The target is a DUF4468 domain-containing protein from Cyclobacteriaceae.

Target sequence: MKQVVFIFIALFLCFTKNGQAQELRDGYVVLAKRDTINCKIVFGGPKGTDKTQISIVTKEGEEKIFKTKDKKVFAYGFNQVGVPFDYLFVDRGIKVETGFYKLVEKGDPYKLYIQNINSTTKGVTVTTSYYILFDENGDSIDFFVSGVSGWKKKLEVFFENDPEALEKLEDVSRQDIVKFIKSLNEN

Starting minibinder: MSDLTEEEIVDIVSEAITQVMFKDGYPGRLKEPKLFPVPVKYGDRNFRVDVLFDEDFNLLYSIIEEV

Predicted starting complex, target first:
């Protein structure tokens, strides 16, 4: 009896030393030089991914941690999520915007993220769509699709050196933005 | 009339989504649509943001209340 209790106590102490369970998820990180690395994203435990750091295991098994303040990681996302959300680190000069945005188009050269807003505050409902668009160089714009946003003009500037995109953009309505970007990636 | 701009609403809701994704988004699906009440600090203001997701984590609506 005493020896069995001692063994259980020793096993319990070993489990408590390992503490929090880690979870590895298949995903990717996009580095500041636009390199995409397929990896496992580590969650849980003191070294897990959170708002301050991104923790990965490379396919070679190397553990790496990137602090969000160091601005070395441009984004990360999950390959196993049915509707993928990427955590973006968007450098807007003075301000770095961070957060999860829904990836709605991923291709070459463009990635498109959305947040659909249908929000009520103090009895007033606001309905809008917010997009973040990246090119192959990691250059980006963001825009609202509202009546006063000038979103098409912002896209005209973004695509100023892509006459094929400009031609297609002429007839794009706000409902067609995802289809438009997808068409640019298909050729 | 709302005293929040579209940009402020997006920022507040994005923070709420981010908290949900870090906590509950890892499986990639819910069994059923779910409402998440999320405390959000935005500047020196505090909000409770109720976000409703469908099974695929599509955001269906949110309610923003200052506390």

Nothing here was measured: every structure and outcome comes from a prediction model.

## Round 1: L59M

Problem: What does L59M, in a binder loop, do to the starting design?

Solution: It ranks better and is carried forward. L59 only grazes the target's N116, whereas methionine rests against the target's I117. Its longer, flexible side chain probably reaches nonpolar surface that leucine misses. The binder's S14 also gains a hydrogen bond to the target's Q115, while its E6 leaves the target's F144.

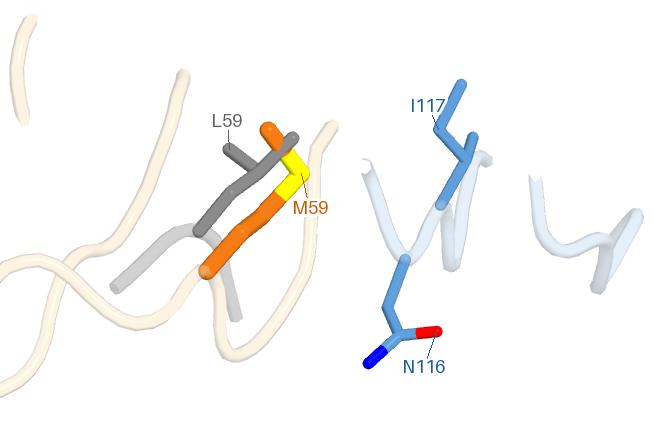
L59M beside target N116 and I117, with the old side chain gray, the new one orange and target residues blue. Throughout, dashed lines are the polar contacts of just the one model drawn; the text counts only contacts that most of the models share.

## Round 2: V13R

Problem: How does V13R, in the binder's helix, affect the best design so far?

Solution: The predicted loss is large, so valine stays. V13 lies against the target's I117, and with arginine the model cannot place the binder reliably. A long, charged side chain seems ill suited to this close nonpolar contact.

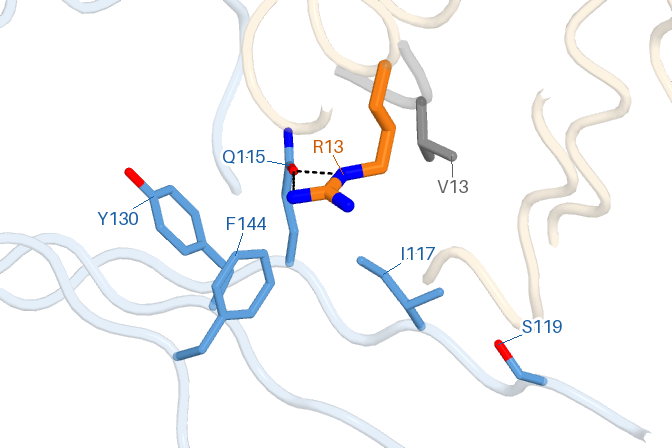
V13R with target Q115, I117, S119, Y130 and F144.

## Round 3: E6D/L60I

Problem: What follows from E6D/L60I, in the binder's helix and third strand?

Solution: The pair is predicted to be advantageous and is kept. E6 touches the target's V126 and hydrogen-bonds to its S146; the shorter aspartate meets its F144 instead. L60 only skims the target's N118, while I60 makes a backbone hydrogen bond with it, perhaps because beta-branched residues favor strands. The binder's D11 also gains a salt bridge to target R92, and its I17 reaches target F85. Neither substitution can be credited alone.

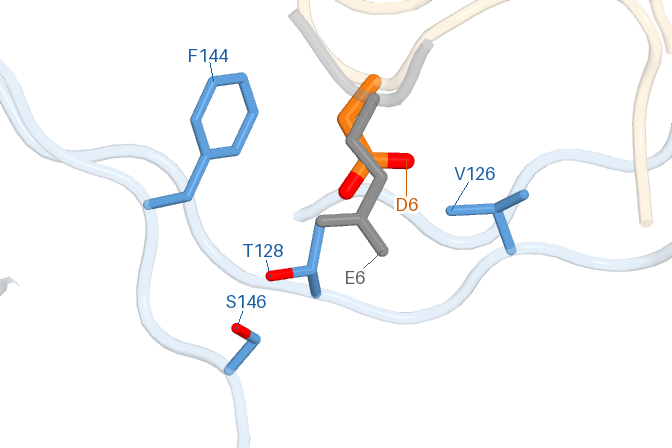
E6D among target V126, T128, F144 and S146.

## Round 4: F53M

Problem: Does F53M, in the binder's second strand, help or hurt?

Solution: It is expected to hurt and is dropped. Neither side chain contacts the target consistently, so the effect is probably indirect, perhaps through the binder's own packing. Some contacts appear elsewhere, but the binder's D3 loses its salt bridge to target K122, its D6 leaves target F144, and its I17 leaves target F85.

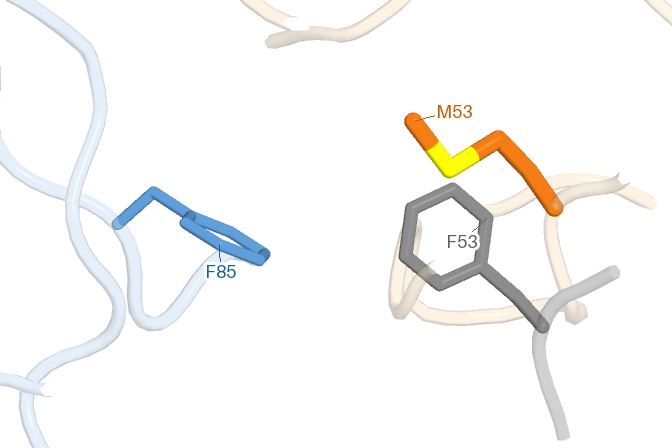
F53M shown with target F85.

## Round 5: V10T/Y61S

Problem: How does the binder fare with V10T/Y61S, in its helix and third strand?

Solution: It ranks far worse, and both are discarded. V10 nestles among the target's I117, Y130 and F144. Threonine, similar in shape but polar, loses Y130. The ring of Y61 lies against the target's N118, which the small serine hardly reaches. Both changes thin the packing, and either could be responsible.

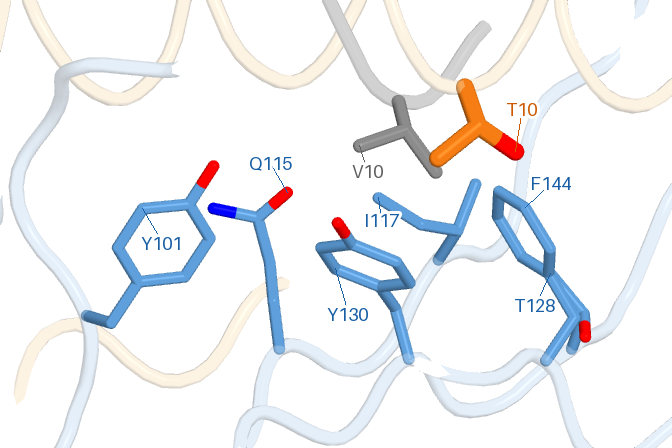
V10T with target residues including I117, Y130 and F144.

## Round 6: F57M/I63A

Problem: What is the effect of F57M/I63A, in a binder loop and the third strand?

Solution: The pair is predicted to be very damaging and is set aside. F57 leans on the target's V83 and F85, while I63 just brushes the target's T120. The variant has no dependable placement, so its contacts are unknown. Losing the aromatic ring may matter, as may trading a good strand former for alanine.

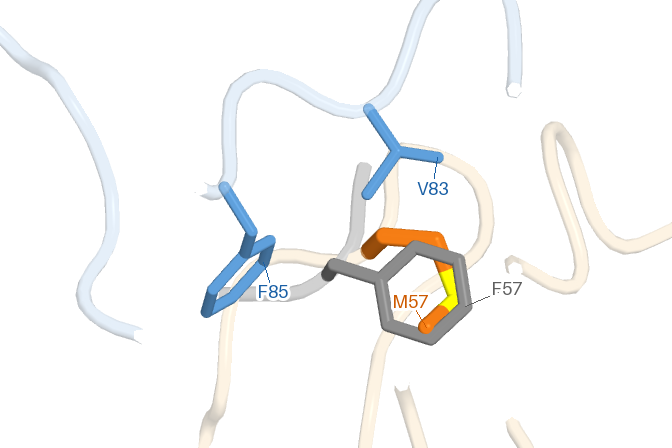
F57M overlaid on the earlier pose, near target V83 and F85.

## Round 7: N58Q/I64Y

Problem: Where does N58Q/I64Y, in the same loop and strand, leave the design?

Solution: It ranks far below the best design so far, which stands. N58 hydrogen-bonds to the target's K102, and the backbone of I64 pairs with that of the target's T120. The variant's position is too uncertain to read. Glutamine's extra carbon could misplace the amide, or tyrosine's bulk could disturb the strand pairing.

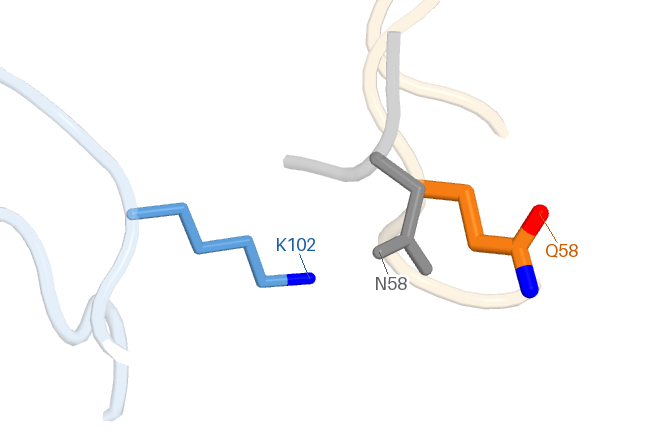
N58Q superimposed on the earlier pose, beside target K102.

## Round 8: V13E

Problem: What happens with V13E in the binder's helix?

Solution: A large loss is predicted, and valine is retained. V13 now sits against the target's Q115, and glutamate leaves the model unsure where the binder goes. Since arginine also fared badly, the trouble is probably extra length or charge of either sign in a snug site.

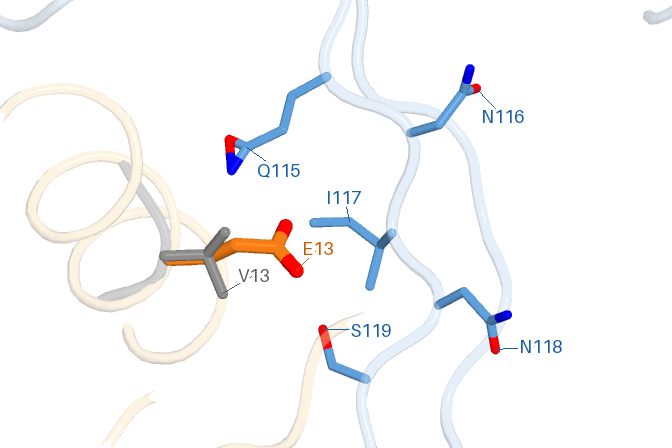
V13E set on the earlier pose, along target residues Q115 to S119.

## Round 9: M21Q/G28E

Problem: How does M21Q/G28E, in the binder's helix and the following loop, compare?

Solution: It ranks much worse and is not kept. M21 lies against the target's aromatic F85 and F100, while G28 lightly touches the target's Q80, V81 and G82. No trustworthy arrangement emerges for the variant. Glutamine makes a greasy contact polar, and glutamate adds bulk and charge where there was no side chain; this round cannot separate the two.

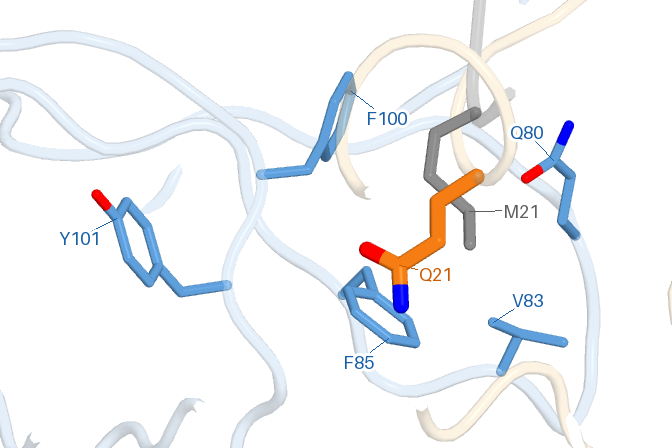
M21Q mapped onto the earlier pose, with target residues including F85 and F100.

## Round 10: M21E

Problem: What does M21E do in the binder's helix?

Solution: It is expected to hurt badly, so methionine stays. M21 is in contact with the target's F85 and F100, but the glutamate variant cannot be positioned with confidence. Burying a carboxylate against these rings would strip away its water without offering a partner charge, a likely reason for the result.

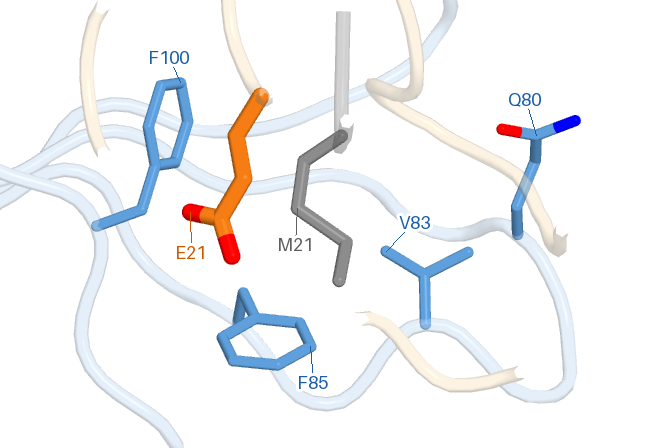
M21E near target Q80, V83, F85 and F100.

## Round 11: K23I/I63G

Problem: What comes of K23I/I63G, in the binder's helix and third strand?

Solution: The pair brings a large predicted loss and is dropped. K23 has no lasting contact with the target, and I63 only grazes the target's T120. The variant's placement is unreliable, which such sparse contacts do not explain. Glycine may loosen the strand that pairs with the target, though K23I could also contribute.

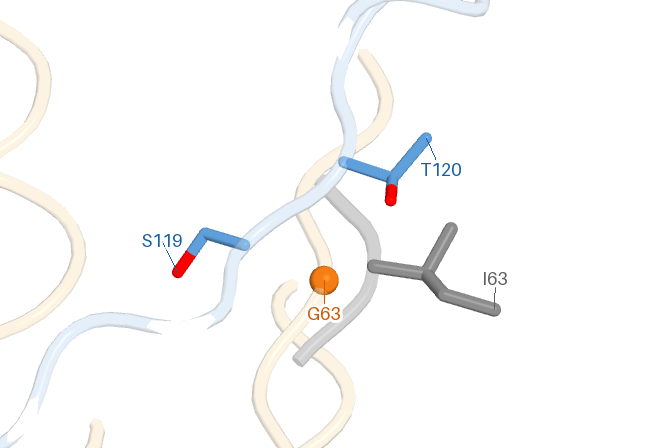
I63G overlaid on the earlier pose, next to target S119 and T120.

## Round 12: M21Q

Problem: How does the binder respond to M21Q by itself?

Solution: It ranks worse and is not adopted. Glutamine keeps methionine's contact with the target's F100 but loses its F85, as does the binder's I17. The neutral amide costs less than glutamate did, which fits a site that prefers nonpolar side chains and dislikes buried charge. The steeper fall in round 9 suggests that G28E added harm.

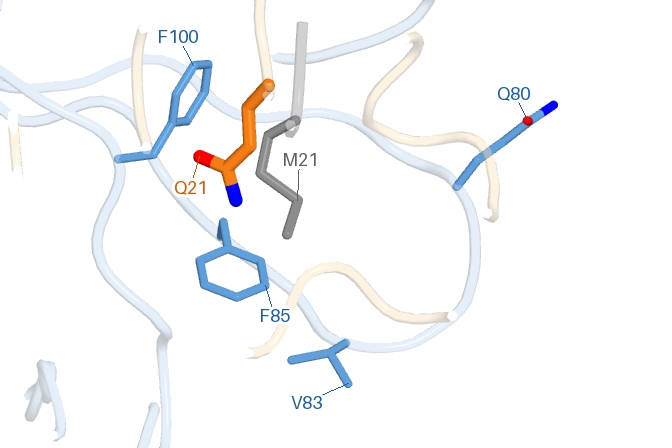
M21Q alongside target Q80, V83, F85 and F100.

## Round 13: I9D/F57I

Problem: What does I9D/F57I, in the binder's helix and a loop, do to the ranking?

Solution: The design ranks far worse, and neither substitution is kept. I9 meets the target's V126, and F57 meets its V83 and F85. The model finds no convincing fit for the variant. Aspartate brings charge to a hydrophobic contact and isoleucine removes a flat ring, so there are two plausible causes.

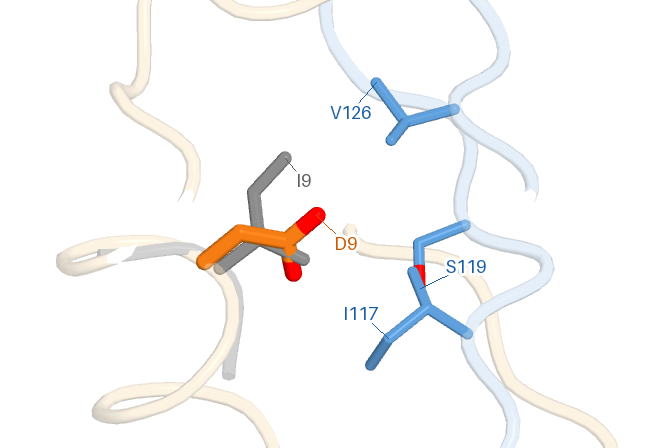
I9D placed on the earlier pose, with target I117, S119 and V126.

## Round 14: T18V/N58Q

Problem: What is predicted for T18V/N58Q, in the binder's helix and a loop?

Solution: The pair is strongly damaging in the model and is discarded. T18 fits against the target's Y87, G99 and F100 and hydrogen-bonds to the F100 backbone. Valine has a similar shape but no hydroxyl for that bond. N58Q may also upset the bond to target K102. The variant's pose is uncertain, and N58Q is never tested alone, so the blame cannot be divided.

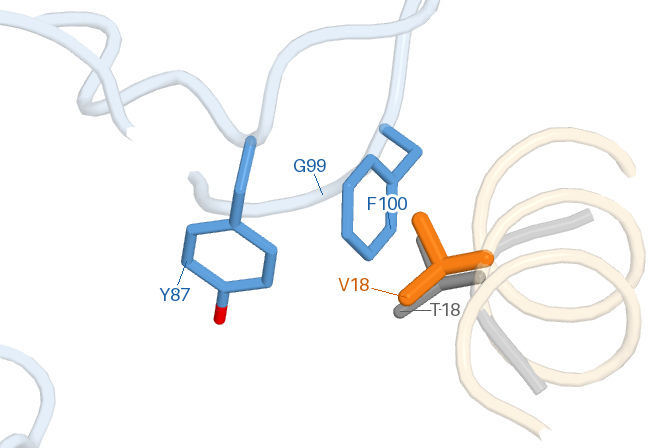
T18V superimposed on the earlier pose, among target Y87, G99 and F100.

## Round 15: D6E/F22M

Problem: How does D6E/F22M, both in the binder's helix, change the design?

Solution: It ranks far better and is carried forward. The restored glutamate touches the target's F144, as aspartate did. F22 contacts the target's F43, F78, Y87 and F100 and makes a backbone hydrogen bond to its R25; methionine keeps only F100.

Meanwhile, the binder's Y26 gains a hydrogen bond to the backbone of target F85, its E15 a salt bridge to target K51, and its S14 a hydrogen bond to target Q115. Flexible methionine may let the helix and following loop settle better, although its effect is not isolated from D6E.

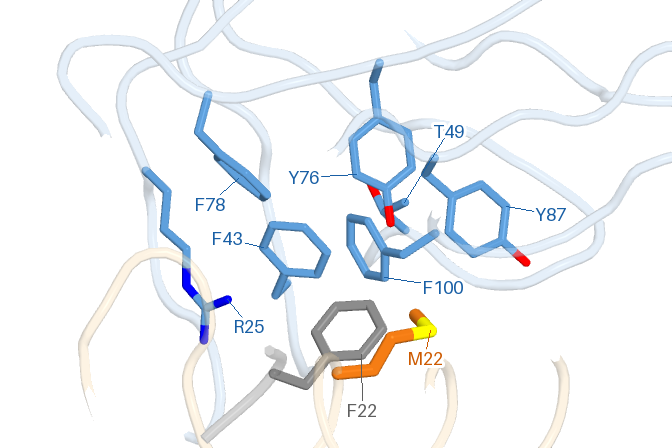
F22M with target residues including F43, F78, Y87 and F100.

## Round 16: K31P/I63T

Problem: What results from K31P/I63T, in a binder loop and the third strand?

Solution: The pair is expected to hurt greatly and is left behind. K31 makes no persistent target contact, and I63 only skims the target's T120. The variant cannot be placed reliably, and the contacts do not say why. Proline may constrain the loop, or threonine may weaken the binder's own packing.

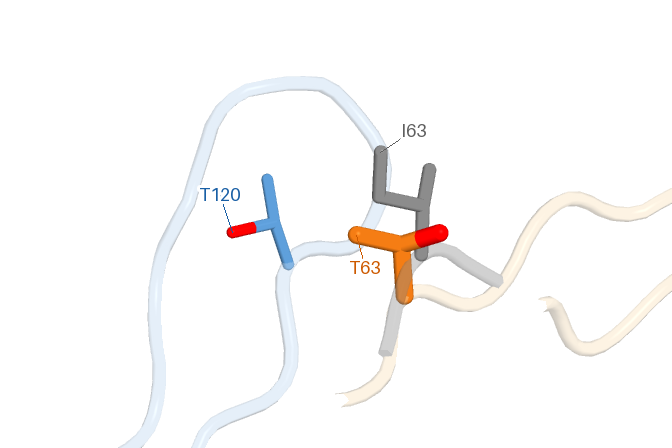
I63T set on the earlier pose, beside target T120.

## Round 17: D11Q/I63T

Problem: How does the binder do with D11Q/I63T, in its helix and third strand?

Solution: This is a predicted loss, and the pair is not kept. D11 forms a salt bridge with the target's K95, while neutral glutamine finds no regular partner. T63 grazes the target's T120 as isoleucine did. The binder's S2 and D3 also lose target V124 and K122, respectively. Lost charge pairing is a plausible cause, but I63T may share it. The milder drop than in round 16 suggests that K31P did harm there.

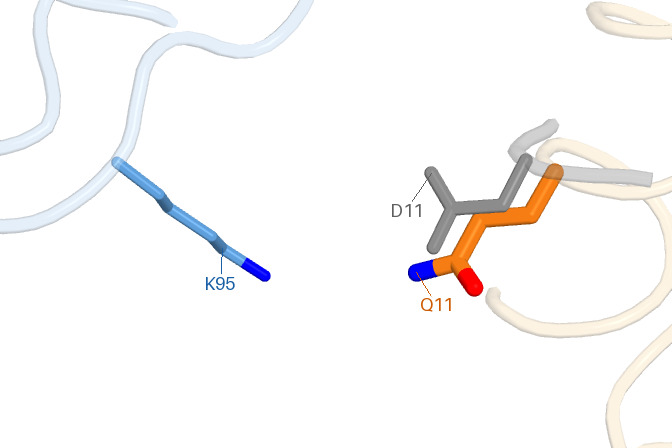
D11Q beside target K95.

## What the predictions favor

The best design overall comes from round 15 and carries F22M/L59M/L60I. It ranks far better than the start, with a confidently predicted interface.

Final sequence: MSDLTEEEIVDIVSEAITQVMMKDGYPGRLKEPKLFPVPVKYGDRNFRVDVLFDEDFNMIYSIIEEV

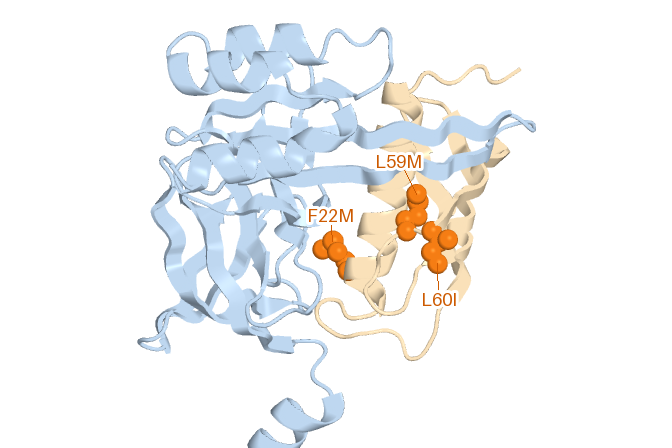
The final complex, with the target pale blue, the binder pale orange and side chains that differ from the start as orange spheres.

The predictions favor a binder helix that lays nonpolar side chains on two target patches. At the target's I117, Y130 and F144, compact V10 and V13 fit, joined by M59 from a loop. At the target's F85 and F100, methionine suits position 21, with M22 and Y26 alongside in the best design. More contacts are not automatically better: the design with F22 touched more from that position yet ranked lower.

Polar groups appear useful where they have a partner: binder T18 with the target's F100 backbone, N58 with target K102, and D3, D11 and E15 with target K122, K95 and K51. The backbone of binder residues 60, 62 and 64 bonds to the target strand at N118 and T120, which suggests keeping good strand formers there.

The clearest things to avoid are long, charged side chains at binder position 13, polar or charged ones at 21, and methionine for F53. Replacing V10, T18, F57, N58 or I63 also looks risky, though that evidence comes only from paired substitutions.